Client: The target is a DUF2141 domain-containing protein from Lichenicola, with this sequence: MAPRLVPGCLRLMVLGVFLSCGTSAWSAALTITVANLPSEKGHVRIGVCTRSQFLSERCSYHAIVSAKAGTITTTIQDVAPGTYAVAAYQDETDLGRMRRNLFGIPLNPSGFSRDPKIGYGPPSFDACAFRIGAQDAAITVTVRTH

The starting design is an 82-residue minibinder: GGEELEEHDAILIDEDGNEVPVRLRVPALDNFNEMPSPEHLRRVKKVIIEEGRKLGMKKFKVHDLSDPNAPPVPLSEDSLNQ

Computed backbone of the complex, before any changes:
Amino acid sequence: MAPRLVPGCLRLMVLGVFLSCGTSAWSAALTITVANLPSEKGHVRIGVCTRSQFLSERCSYHAIVSAKAGTITTTIQDVAPGTYAVAAYQDETDLGRMRRNLFGIPLNPSGFSRDPKIGYGPPSFDACAFRIGAQDAAITVTVRTH
Amino acid sequence: GGEELEEHDAILIDEDGNEVPVRLRVPALDNFNEMPSPEHLRRVKKVIIEEGRKLGMKKFKVHDLSDPNAPPVPLSEDSLNQ
Repeated sequence: MAPRLVPGCLRLMVLGVFLSCGTSAWSAALTITVANLPSEKGHVRIGVCTRSQFLSERCSYHAIVSAKAGTITTTIQDVAPGTYAVAAYQDETDLGRMRRNLFGIPLNPSGFSRDPKIGYGPPSFDACAFRIGAQDAAITVTVRTH
Repeated sequence: GGEELEEHDAILIDEDGNEVPVRLRVPALDNFNEMPSPEHLRRVKKVIIEEGRKLGMKKFKVHDLSDPNAPPVPLSEDSLNQ
């Protein structure tokens, strides 16, 4: 196999290309279990949010899954390493958003990863947060009604 | 304004037990499944108290028809300081 000749330039280009492609190793799967669903009505809406996205409608990853009484499970592929919180609610009427009473109390079954203590306002991101590294991860969100 | 509003059917009940059905337009929460904060609750109470005042009601209870199992909530001007 030859020989050639301009080995230094060719090797540098090949090495540079391989070294420059080092970001593809972060492909983890996240398996999300949503538990304590009261019925098969509608869809479960799931958000996987970074700290800056927490409690917004625009999180890094989303899933919408047909509801079943009890438990559903779904897997999101290719989740980047990072720290995330998961929020879920059962959109029983397929409204596309949370239903609330006059005072703003949620009327849909809903919850967060790590089942934080709920008081006034939102829980802290840190109370919900978990880390995803290079390995596949799993998290459970238990929903409750008020 | 710049605030999202949400409509709710309710009944205002004065001190004599007279019931007046109303449609209330209150600030919406657009955050994902959060509980209402004290500031949000104060804003909602302010809207309801103003609607009661328009009907000549200074002290009354509000019954939220979207949450019919919840007990009626007593409101007056003093409720904004609590």

Where does it sit?

Consultant: A binder loop lies against target strands around A87 and F112, while the binder's helix and strands surround the target loop carrying L102 and F103. All structures and outcomes here are computed predictions, untested by experiment. Each variant is compared with the reference, the best design so far.

Client: What about L to F at position 24 with M to L at position 35? The binder's L24 touches target L102; its M35 meets P106, I118, G121 and H146.

Consultant: Predicted affinity increases, and this becomes the reference. F24 keeps L102, while L35 trades G121 and H146 for F112 and P122. Hydrophobic fit may improve, but neither mutation is isolated.

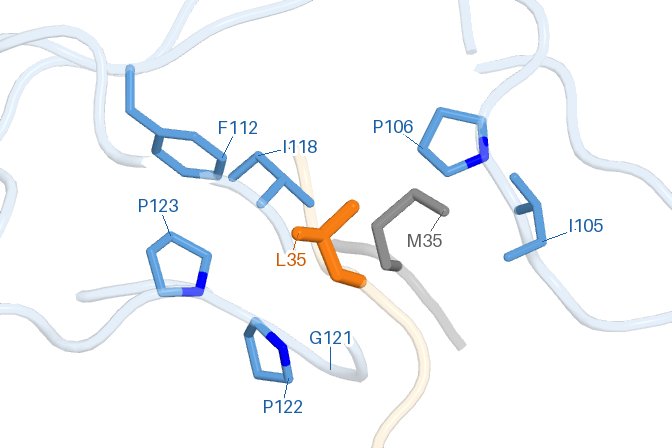
M to L at position 35 near target P106, F112 and I118, with the old side chain gray, the new orange and the target blue. Here and below, any dashes link polar atoms that lie close in one sampled model; the discussion ignores those that don't recur across predictions.

Client: And G to E at position 1 with H to R at position 40? G1 has no stable target contact; helix residue H40 grazes target F103 and G104.

Consultant: Predicted binding is much weaker, so both are dropped. Neither new residue steadily touches the target, leaving the loss unexplained.

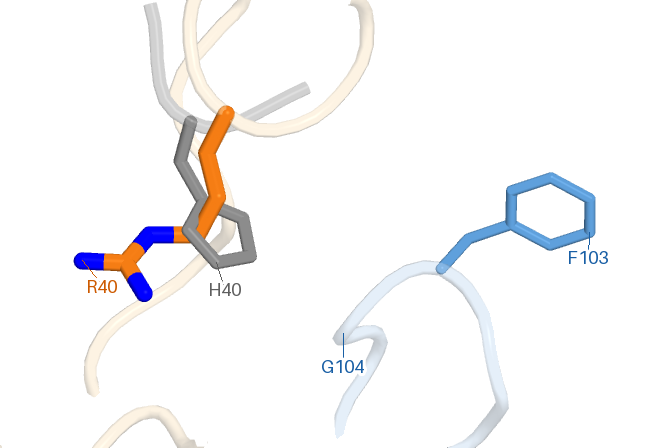
H to R at position 40, beside target F103 and G104.

Client: D to I at position 30 with K to M at position 45? Loop residue D30 brushes target E57; helix residue K45 makes no lasting contact.

Consultant: Predicted affinity is higher, and both carry forward. I30 still only brushes E57 and M45 stays off the target, so contacts don't explain why.

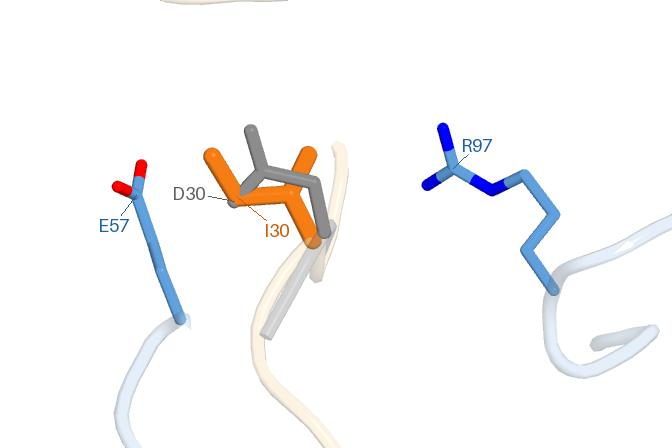
D to I at position 30, with target E57 and R97.

Client: How about F to I at position 32 with H to Y at position 40? Loop residue F32 rests against target R45, I46, G47, A87 and Y89; H40 grazes F103 and G104.

Consultant: Predicted affinity decreases sharply. I32 retains only A87 and Y89, and Y40 remains peripheral. Isoleucine may underfill the ring's pocket, though either mutation could contribute.

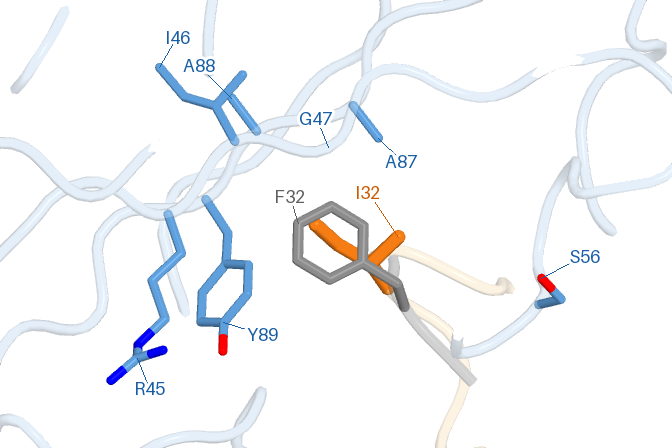
F to I at position 32, among target R45, A87 and Y89.

Client: A to S at position 10, a strand site without steady target contact?

Consultant: Predicted binding is weaker. S10 just reaches target L102, and contacts shift around binder N31 and F32. A hydroxyl may suit those greasy surroundings poorly.

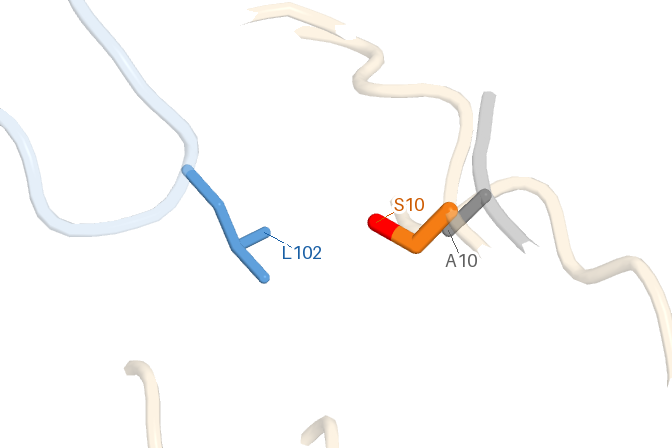
A to S at position 10, near target L102.

Client: What of F to Y at position 32, in the pocket between target R45 and Y89?

Consultant: Predicted affinity is far lower. Y32 hydrogen bonds to the target's I46 backbone and reaches H62, but loses A87. The pocket probably cannot accommodate the hydroxyl without displacing the ring.

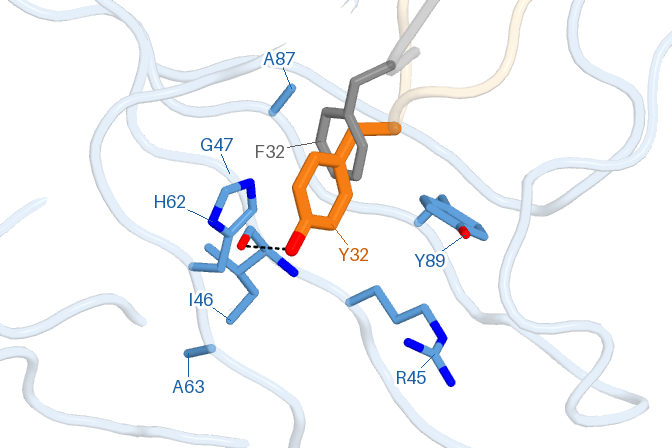
F to Y at position 32, with target I46, H62 and A87.

Client: And F to Y at position 32 together with I to V at position 48? Helix residue I48 touches target L102 and F103.

Consultant: Again, predicted binding is much weaker. Y32 makes the same hydrogen bond and loses A87, while the shorter V48 loses F103. Tyrosine alone could account for the drop.

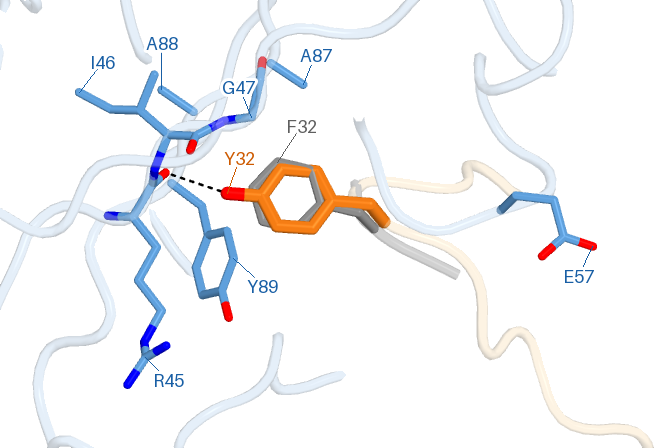
F to Y at position 32, with target R45, I46 and Y89.

Client: N to G at position 31? This loop asparagine touches target L55 and S56, hydrogen bonding to the L55 backbone.

Consultant: Predicted binding is stronger, giving a new reference. G31 only skims the target, but binder I30 now settles against E57 and F32 reaches H62. Glycine's flexibility may let its neighbours seat better, outweighing the hydrogen bonds lost here and at binder D67.

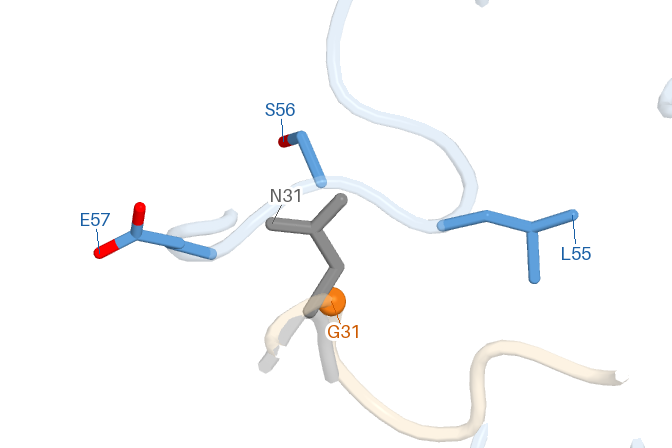
N to G at position 31, beside target L55, S56 and E57.

Client: What about E to L at position 34 with L to F at position 35? E34's backbone hydrogen bonds to target R100; L35 contacts P106, F112, I118 and P122.

Consultant: There is a large decrease in predicted affinity. L34 keeps that bond and adds target A87, Y89 and F112; F35 exchanges F112 for I105 and G121. Binder N33 loses A87, suggesting the new hydrophobic groups distort the loop.

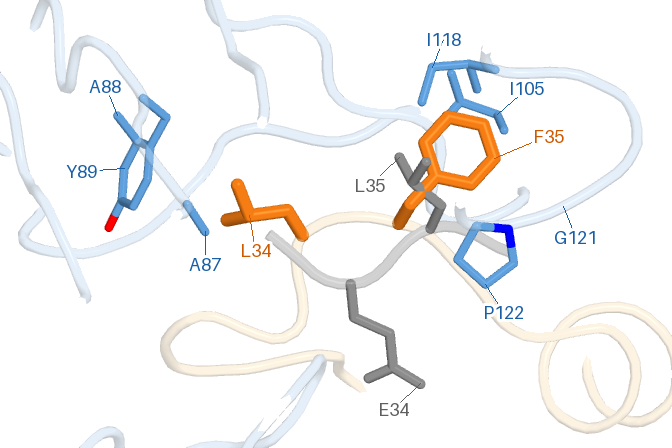
E to L at position 34 and L to F at position 35, near target A87, Y89 and I118.

Client: V to R at position 20 with F to L at position 24? Both occupy one strand, where only F24 steadily touches the target, at L102.

Consultant: Predicted affinity is essentially unchanged, so the reference stays. R20 makes no stable contact and L24 still meets L102, which apparently accepts either hydrophobic partner.

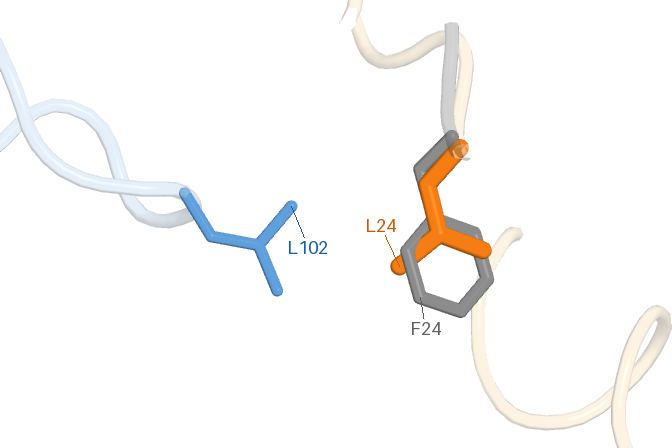
F to L at position 24, against target L102.

Client: N to S at position 33 with P to A at position 38? N33 touches target A87 and F112 and hydrogen bonds to the A88 and G111 backbones; helix residue P38 meets Y120.

Consultant: Predicted affinity decreases. S33 retains only F112, and A38 loses Y120. Serine is probably too short to bridge those backbones, though losing proline may also matter.

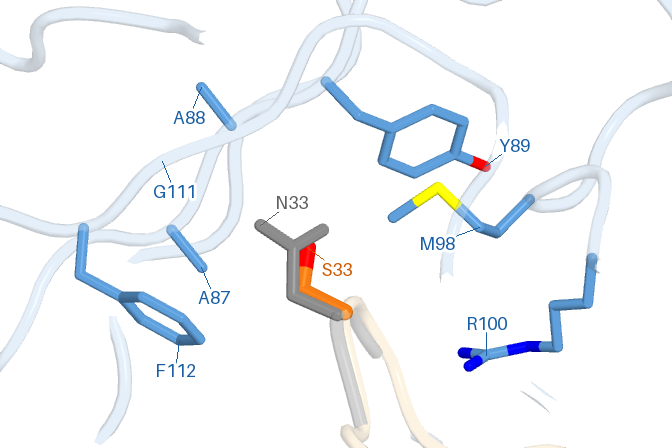
N to S at position 33, with target A88, G111 and F112.

Client: And L to I at position 29, a loop residue lying against target R100 and G104?

Consultant: Predicted binding is weaker. I29 keeps both partners, so contacts offer no explanation; branching nearer the backbone may strain the loop.

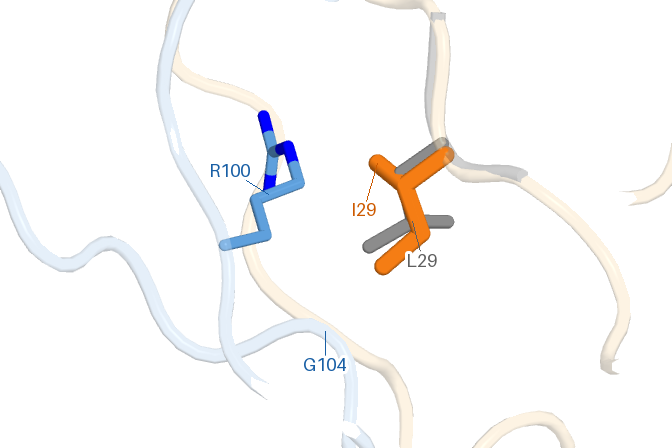
L to I at position 29, beside target R100 and G104.

Client: L to W at position 29, at that same site, with L to F at position 41? Helix residue L41 touches target F103 and Y120.

Consultant: Predicted affinity is much lower. W29 loses G104 and F41 adds I105, while binder F32 loses G47, H62 and its backbone hydrogen bond with S56. Added bulk may push the loop out of place.

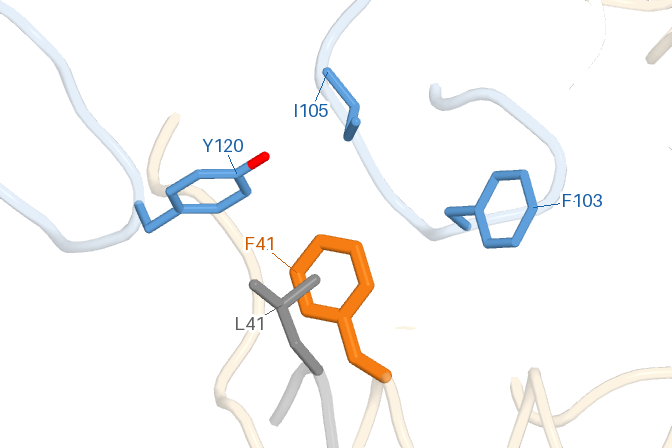
L to F at position 41, among target F103, I105 and Y120.

Client: What does L to F at position 41 do alone?

Consultant: Predicted binding stays about level, and the reference keeps leucine. F41 holds target F103 and swaps Y120 for I105. That points to W29, alone or in combination, behind the previous loss.

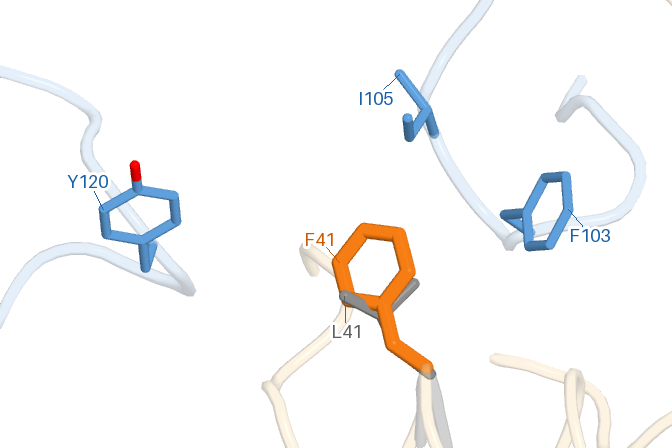
L to F at position 41, near target F103, I105 and Y120.

Client: L to F at position 29 with E to L at position 34? Both original residues contact target R100, and L29 also meets G104.

Consultant: Predicted affinity decreases steeply. F29 adds target F103 and L34 keeps its backbone bond, but binder F32 and N33 lose hydrogen bonds to S56 and A88, respectively. Either mutation may unsettle the loop.

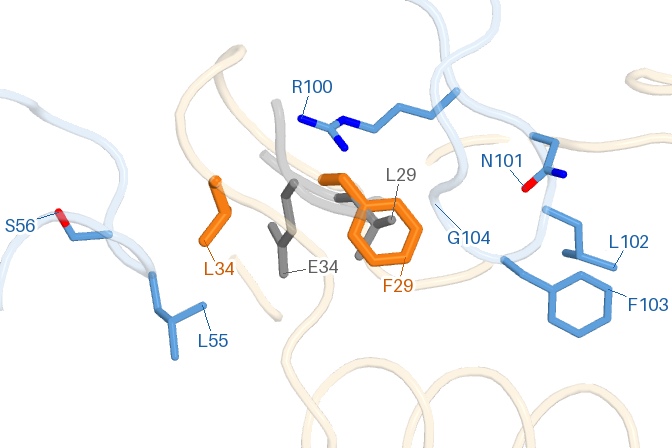
L to F at position 29 and E to L at position 34, with target R100, F103 and G104.

Client: V to A at position 44 with D to L at position 64? Helix residue V44 touches target L102 and F103; strand residue D64 contacts L102 and hydrogen bonds to its backbone.

Consultant: Predicted binding is far weaker. The binder cannot be placed reliably, so its new contacts are unknown. Alanine offers less hydrophobic surface and leucine's side chain cannot hydrogen bond; either could loosen the hold on L102.

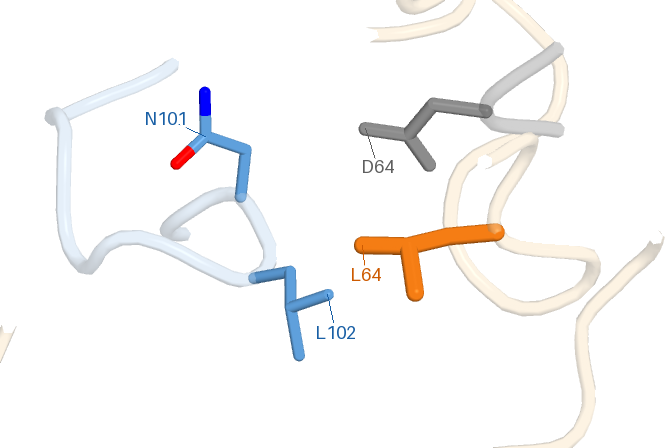
D to L at position 64, near target N101 and L102.

Client: Which design is best overall?

Consultant: The one carrying F24, I30, G31, L35 and M45, with predicted affinity far higher than at the start: GGEELEEHDAILIDEDGNEVPVRFRVPALIGFNELPSPEHLRRVMKVIIEEGRKLGMKKFKVHDLSDPNAPPVPLSEDSLNQ

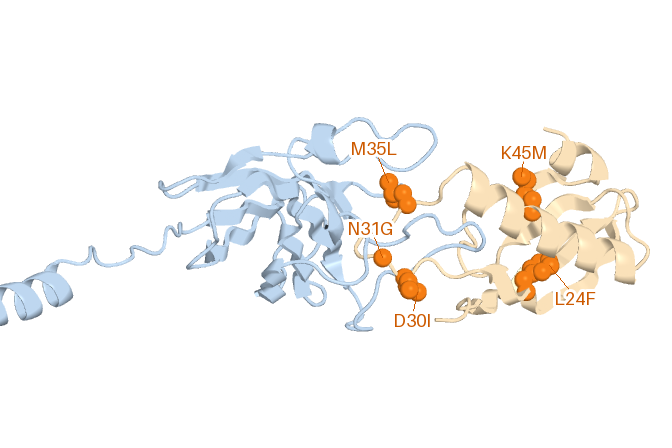
The final complex, with the target pale blue, the binder pale orange and side chains that differ from the start as orange spheres.

Client: So what does this target want?

Consultant: In the binder loop, the predictions favor phenylalanine at 32 against target A87 and Y89, asparagine at 33 bridging the A88 and G111 backbones, glycine at 31, and leucines at 29 and 35. Around target L102 and F103, they favor a design with hydrophobic binder residues at 24, 26, 41, 44 and 48, plus D64's hydrogen bond. Positions 24 and 41 appear to accept leucine or phenylalanine.

They disfavor tyrosine at 32, serine at 10 and isoleucine at 29, along with the combinations that put aromatics at 29, leucine at 34 or a replacement at 40. Extra contacts seem to help little when they disturb the seating of binder F32 and N33.